Editing a minibinder against a bacterial DUF35 protein

The target is a DUF35 domain-containing protein from bacteria.

Target sequence: MSEVRIGSLSPEAYFSEALRAGRLEVQMCRSCGLSFFFPRTHCTHCRSQEYAWRPMRTGATLYSYSEIPATPQAPARNVILADMDEGFRMMSTLLDEGELRIGMRLTARPDPQRARVVFGPEAP

Starting minibinder: QLSEEEVKEEIDIIIDNFVKNQLKNGKKLKSKKSKKKIKKFKKKAKKYLKKQKRFFSGEDELFFASPRGQEFADLFIKLLDEIFN

Folding the sequences together gives this model.
Amino acid sequence: MSEVRIGSLSPEAYFSEALRAGRLEVQMCRSCGLSFFFPRTHCTHCRSQEYAWRPMRTGATLYSYSEIPATPQAPARNVILADMDEGFRMMSTLLDEGELRIGMRLTARPDPQRARVVFGPEAP
Amino acid sequence: QLSEEEVKEEIDIIIDNFVKNQLKNGKKLKSKKSKKKIKKFKKKAKKYLKKQKRFFSGEDELFFASPRGQEFADLFIKLLDEIFN
């Protein structure tokens, strides 16, 4: 019973559950060897359904961003697009203070409490 | 927390700022069709995000960072690739 439920998680549900457990994972196609994103059933490169989950490479480069100023109802925040070393672009947010600069190096990490990916500046 | 109207305004700001920052970084819009594509995408984004309720109340997972929002993000990534040289 529990084995069937574990094996039946959709790609989105698996990705979310991994994040809740503190793991940032990615699908890698077994047919072409490339990773693909977002969580889905078919490789975006060759359309194979044969894939495995593995740890995602967390290095990234800031591709672009949008800063949203604070209002009485909501704090200041941002939306970023990050070019992942893994080979795809991801939309998320950078949580550290500091100036955003296109081309800066970033590190992705799980945010288990919110089941999301977040970014910070890459440590020297 | 944010009203529906405030969410719609933030969607416009977010999209426009992404485009502006790409222009400042030296990218150029391909054609006059690019502006129409941006306008259509803003409408699509507002419809999608209206379903999410309480968007931008400090919980980014409803739009950007959550696994559910990544499919939507992929559409925006494709838009940016279509509209810039």

Every structure and every verdict on binding here is computed, not measured.

Trial 1 is K27Y, at a binder loop lysine that only grazes target Y63. Is the edit predicted to help, hurt or be neutral?

Result: Neutral. The tyrosine also just brushes Y63, so it probably adds little buried surface. The starting design remains the incumbent, the best design so far.

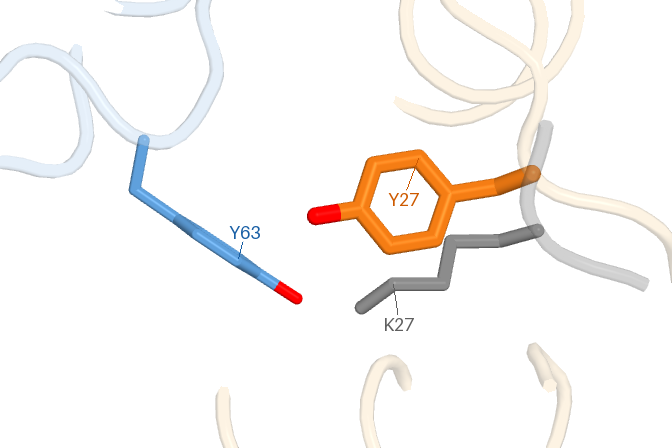
K27Y beside target Y63, with the old side chain gray, the new one orange and the target blue. The close-ups each come from a single predicted structure, whose polar contacts are dashed; the text follows the consensus of the predictions, so the two can differ.

Trial 2 is E10F in helix 1, where the glutamate rests on target I68 and forms a salt bridge with R77. Should this variant bind more or less avidly than the incumbent?

Result: About equally avidly, by prediction, so the edit is dropped. The phenylalanine lies against target P69 and T71, and binder I13 also reaches P69. This packing may offset the lost salt bridge.

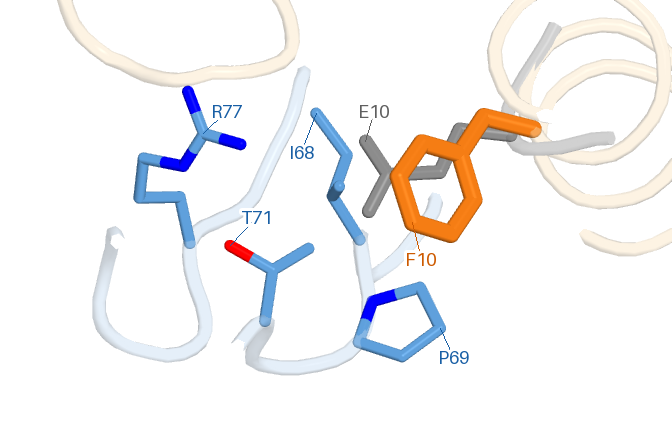
E10F with target I68, P69, T71 and R77.

Trial 3 combines F64W in helix 3 with Q70M, E71L and A73M in helix 4. Binder F64 touches target V79 and M91, while Q70 touches target F37 and hydrogen-bonds to the M91 backbone. E71 meets target F38, and A73 meets M91. Do these edits improve recognition of the target?

Result: No, predicted recognition worsens, and the incumbent stays. W64 loses target V79, and M70 reaches F38 but gives up the hydrogen bond. L71 and M73 keep the old partners. Either loss could matter, but no single edit can be blamed.

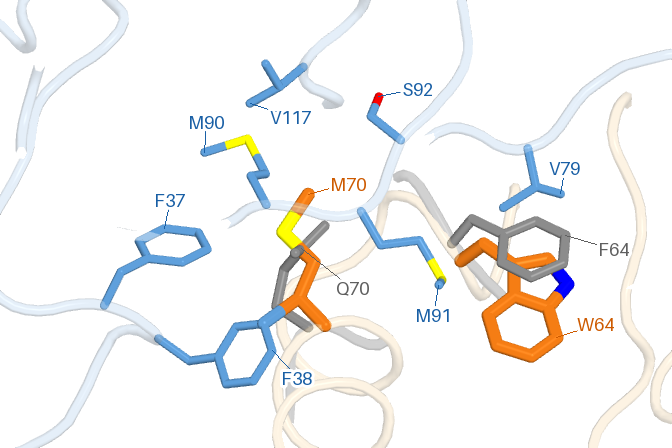
Q70M and F64W with target F37, F38, V79 and M91.

Trial 4 is F18Q, at a helix 1 ring nestled against target S64 to S66 and V79 to L81. How would you rate it: helpful, harmful or neutral?

Result: Neutral in the prediction, so F18 stays. The glutamine sheds some hydrophobic packing but hydrogen-bonds to target S64, S66 and the backbone of Y65 and V79. This patch offers both polar and nonpolar partners, and one kind seems to substitute for the other.

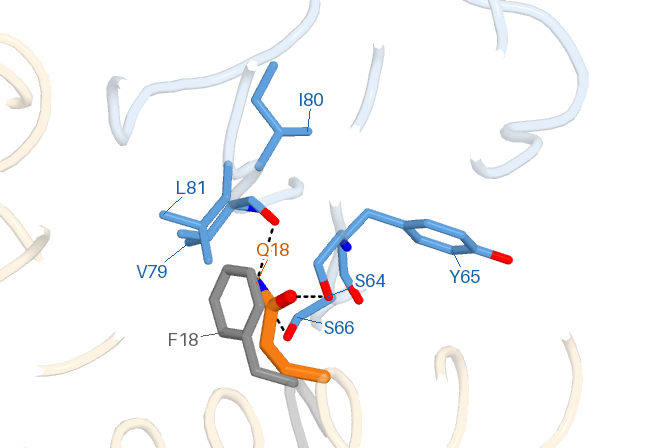
F18Q with target S64 to S66 and V79 to L81.

Trial 5 is Q22L in helix 1. The glutamine lies against target Y63 and S64 and hydrogen-bonds to Y63. Would you expect more or less avid binding?

Result: More avid binding is predicted, and Q22L joins the incumbent. The leucine keeps both neighbours without the hydrogen bond, perhaps because a nonpolar side chain suits the tyrosine ring and costs less to remove from water. Nearby, binder N17 trades its bond to the target E67 backbone for one to S66, and binder I14 loses its backbone bond to S66.

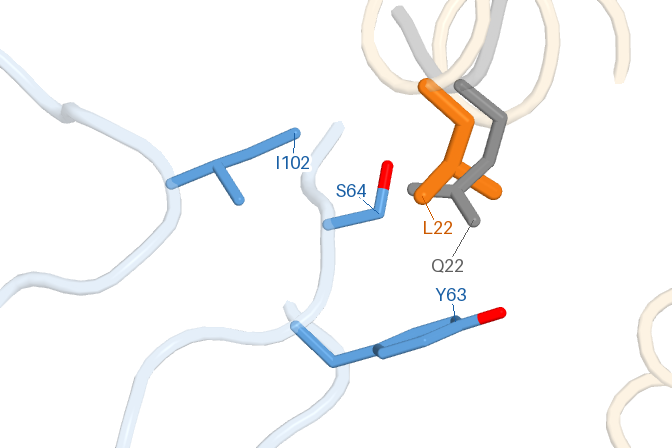
Q22L with target Y63, S64 and I102.

Trial 6 brings I14W, A65W, P67D and D74F. Binder I14 touches target S66 and I68, and A65 in helix 3 meets target R116 and V117. The loop residue P67 rests on target E12 and F15, and D74 in helix 4 on F38. Does the set improve recognition?

Result: No, predicted recognition is about the same, and none is kept. W14 adds target V79, and W65 spreads onto F15, F37 and M90. However, D67 puts a negative charge near target E12, and F74 finds no lasting partner. Gains and losses may cancel.

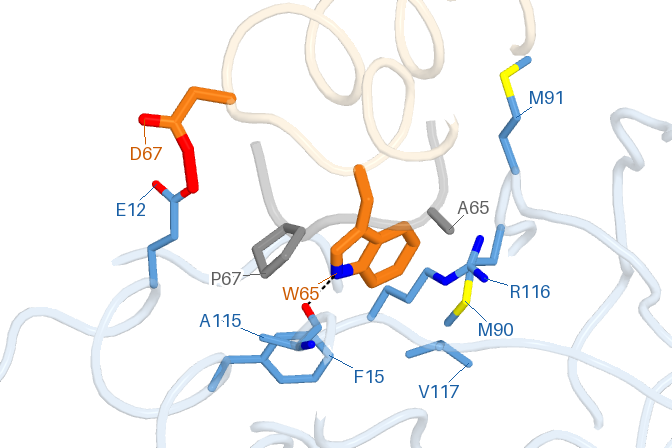
A65W and P67D with target E12, F15, M90, R116 and V117.

Trial 7 makes Q1Y, I13A, P67Y and F76Q. Binder Q1 and I13 hardly reach the target, P67 touches target E12 and F15, and F76 in helix 4 presses on target L81 and M91. Do the edits help, hurt or change nothing?

Result: They are predicted to hurt badly, and are discarded. Y67 reaches target F38 and P39, but Q76 only skims M91. Binder I77 also loses target L81, and binder D81 loses its salt bridge to R89. Removing the ring from a hydrophobic patch is a plausible cause, though this trial does not isolate it.

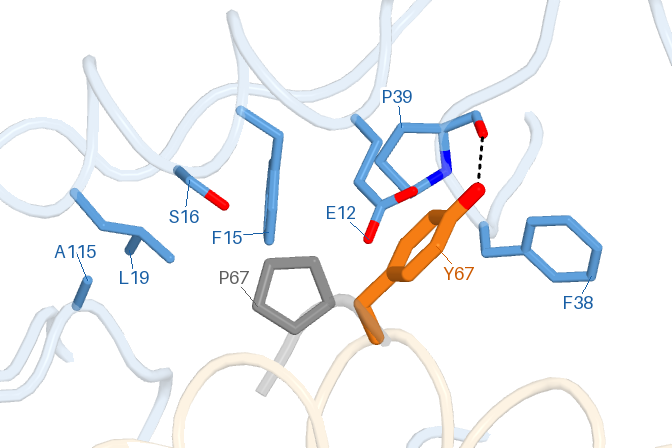
P67Y with target E12, F15, F38 and P39.

Trial 8 is F63I, at a helix 3 position with no persistent target contact. Does the variant bind less or more avidly in the model?

Result: About equally avidly, and the incumbent stands. The isoleucine also stays clear of the target, which probably explains the unchanged prediction.

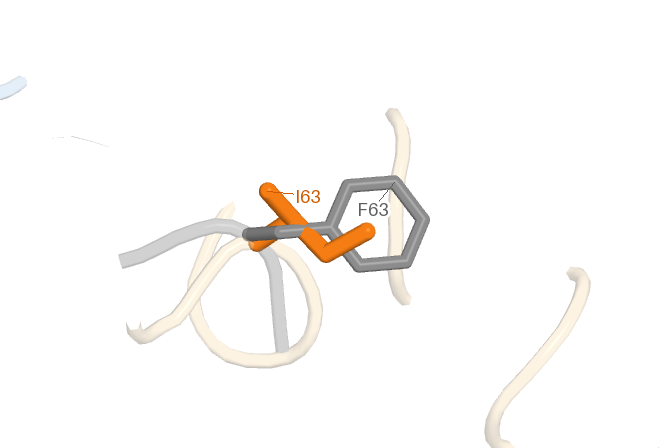
F63I, with no target residue near enough to draw.

Trial 9 joins D60V and A65T in helix 3 with Q70F and A73Q in helix 4. Binder D60 has no regular partner, and A65 meets target R116 and the V117 backbone. Q70 contacts target F37, F38 and the M91 backbone, and A73 touches M91. Does this confer better recognition?

Result: Yes, predicted recognition improves, and all four edits enter the incumbent. F70 settles among target E12, F15, F37, F38 and P39, a largely aromatic patch that should suit a ring. T65 touches target V79, S92 and T93, with hydrogen bonds to S92 and R116. Q73 adds target F38, while V60 stays out of contact. F70 and T65 look the likeliest contributors, but the credit belongs to the set.

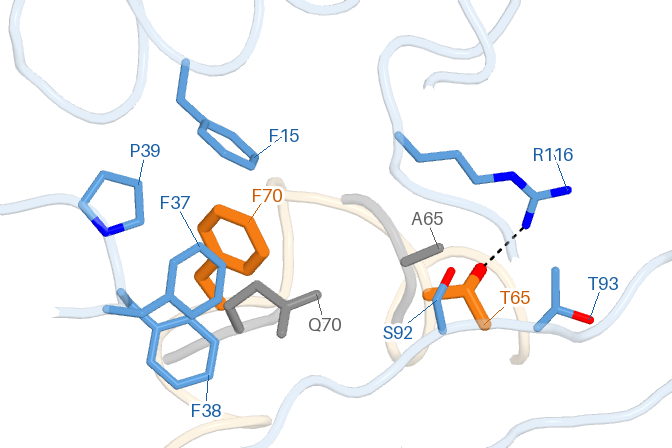
A65T and Q70F with target F15, F37, F38, P39, S92, T93 and R116.

Trial 10 makes L22F, K27D, F64M and T65Q. Binder L22 lies on target Y63 and S64, and K27 grazes Y63. F64 covers target V79 and M91, and T65 meets V79, S92, T93 and R116. Is this helpful, harmful or neutral?

Result: Very harmful in the prediction, so nothing is kept. F22 holds the same neighbours, and D27 is out of contact. Q65 still bonds to target S92 and R116 but leaves T93, and both it and M64 lose V79. Poorer packing there may contribute, although binder E61 now touches V79.

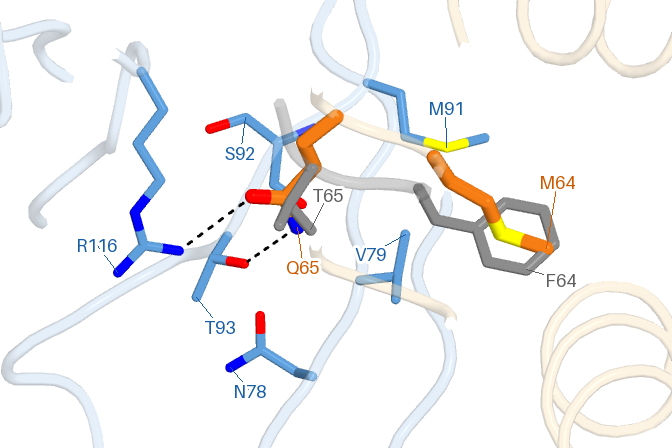
T65Q and F64M with target V79, M91, S92, T93 and R116.

Trial 11 makes E10K, N21D, E61D and T65E. Binder E10 and E61 both form salt bridges with target R77, N21 in helix 1 hydrogen-bonds to the target Y65 backbone, and T65 sits against V79, S92 and T93. Will modelled binding be more or less avid?

Result: Far less avid, by prediction, and the incumbent holds. D61 keeps its bridge, and E65 forms bridges to target R77 and R116 while losing V79. K10 exchanges target R77 for I68, and D21 loses the backbone bond, possibly because aspartate lacks asparagine's hydrogen-bond donor. The new salt bridges apparently cannot repay the combined losses.

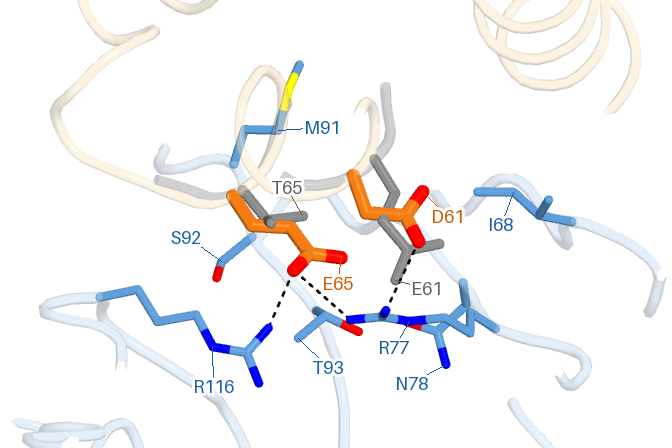
T65E and E61D with target R77, S92, T93 and R116.

Trial 12 tries K27Y on the current incumbent, where the lysine still only brushes target Y63. Does it improve recognition here?

Result: No, predicted recognition is essentially unaffected, and K27 stays. The tyrosine now rests against Y63, and binder L62 reaches target R116. The contacts do not explain why this brings no gain.

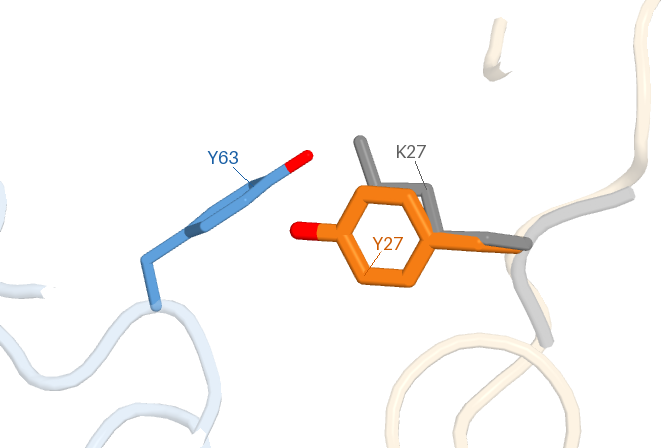
K27Y beside target Y63.

Trial 13 is F76R, replacing the helix 4 ring that covers target L81 and M91. Does it help, hurt or make no difference?

Result: It is predicted to hurt greatly, and is rejected. The arginine keeps M91 but loses L81, and binder F64 and T65 both come away from target V79. A charged group is probably a poor match for this greasy surface. This lone edit also supports the suspicion about F76Q in trial 7.

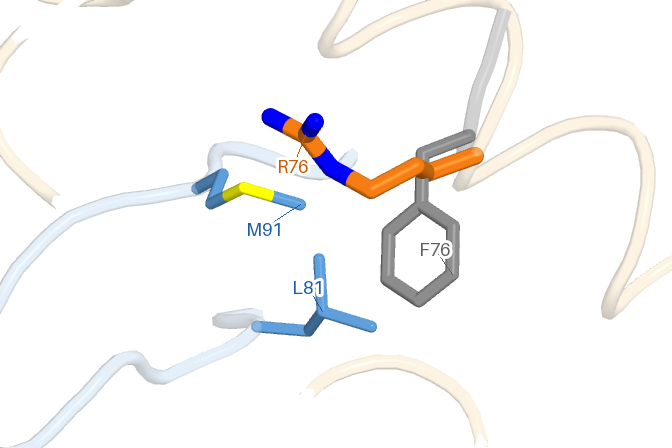
F76R with target L81 and M91.

Trial 14 is L62D in helix 3, where the leucine leans on target R114. Would you expect the variant to bind more or less avidly?

Result: Predicted binding is about equally avid, so L62 stays. The aspartate just grazes target R116 and forms no salt bridge, while binder I77 picks up target M90. The leucine's contact seems dispensable.

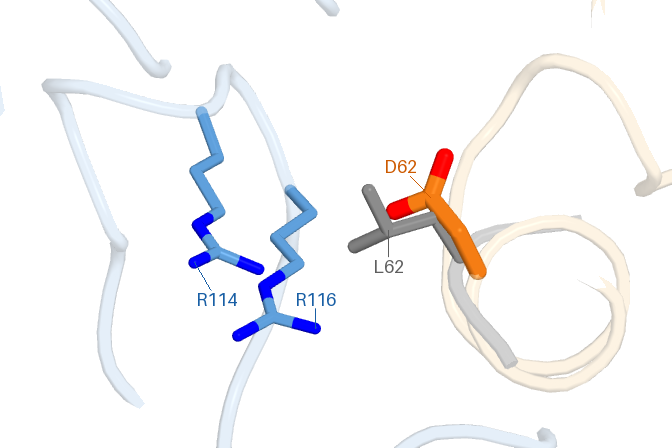
L62D with target R114 and R116.

Trial 15 makes L22Q, T65F, F70Q and Q73A. Binder L22 touches target Y63 and S64, and T65 bonds to S92 and R116. F70 occupies the aromatic patch, and Q73 meets target F38 and M91. Is recognition improved?

Result: No, predicted recognition worsens, and the edits are dropped. Q22 hydrogen-bonds to target Y63 and S64, but Q70 keeps only F37 and A73 only M91. F65 retains the threonine's neighbours without its hydrogen bonds. Three edits restore starting residues, so the decline plausibly reflects undoing earlier gains, though T65F may share the blame.

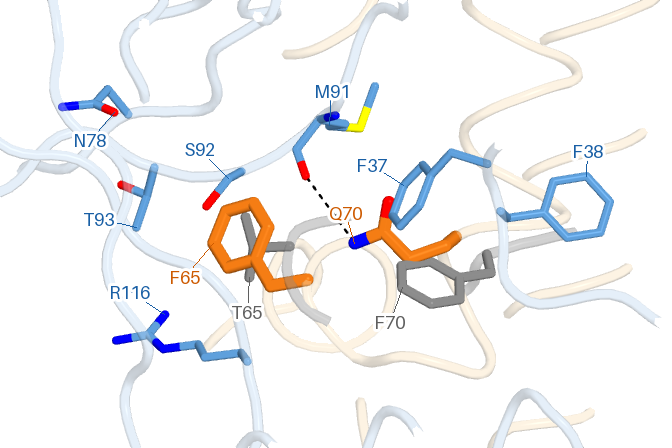
T65F and F70Q with target F37, F38, S92, T93 and R116.

Trial 16 is L80M, at a helix 4 leucine that scarcely reaches target L81. Would you rate it helpful, harmful or neutral?

Result: Neutral by prediction, and the incumbent is unchanged. The methionine makes the same marginal contact, so the swap probably alters little at the interface.

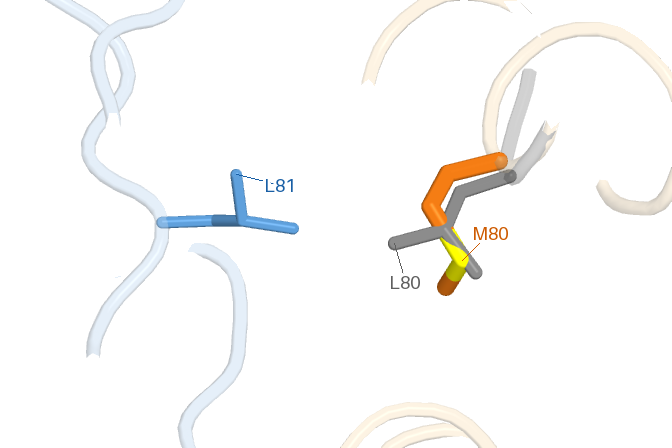
L80M beside target L81.

The best design overall is the incumbent from trial 9, carrying Q22L, D60V, A65T, Q70F and A73Q. It is predicted to bind far better than the start, and its interface is modelled with confidence.

Final sequence: QLSEEEVKEEIDIIIDNFVKNLLKNGKKLKSKKSKKKIKKFKKKAKKYLKKQKRFFSGEVELFFTSPRGFEFQDLFIKLLDEIFN

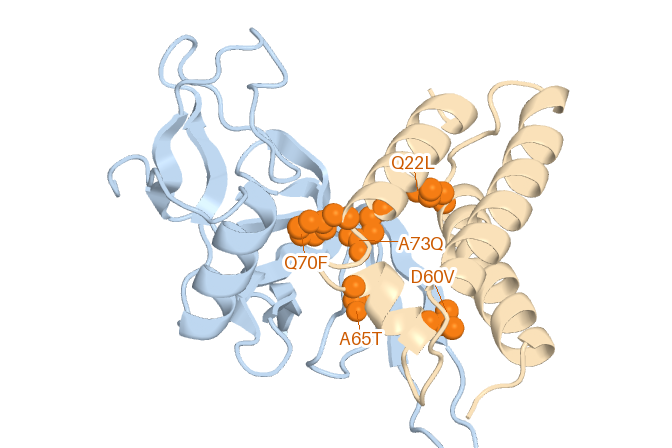
The final complex, with the target pale blue, the binder pale orange and the side chains that differ from the start as orange spheres.

For this target, the predictions favor hydrophobic cover over the strand residues V79, L81 and M91. The clearest case is binder F76, where arginine alone, or glutamine among other edits, does far worse. Binder F64 also looks worth keeping, since both replacements lose V79, though each came within a losing set.

Around that core, they favor leucine at binder position 22, against target Y63. They also favor, as a group, phenylalanine at 70 in the target's F15, F37 and F38 patch, a small hydrogen-bonding threonine at 65 beside S92 and R116, and glutamine at 73. Binder position 18 accepts either phenylalanine or glutamine, and positions 10, 27, 62, 63 and 80 tolerate the single edits tried without gaining from them.

Above all, the predictions argue against a polar or charged residue at binder position 76. More tentatively, they discourage replacing T65 with something larger, giving up N21's hydrogen bond to the target backbone, or adding bulk and salt bridges at the expense of existing packing.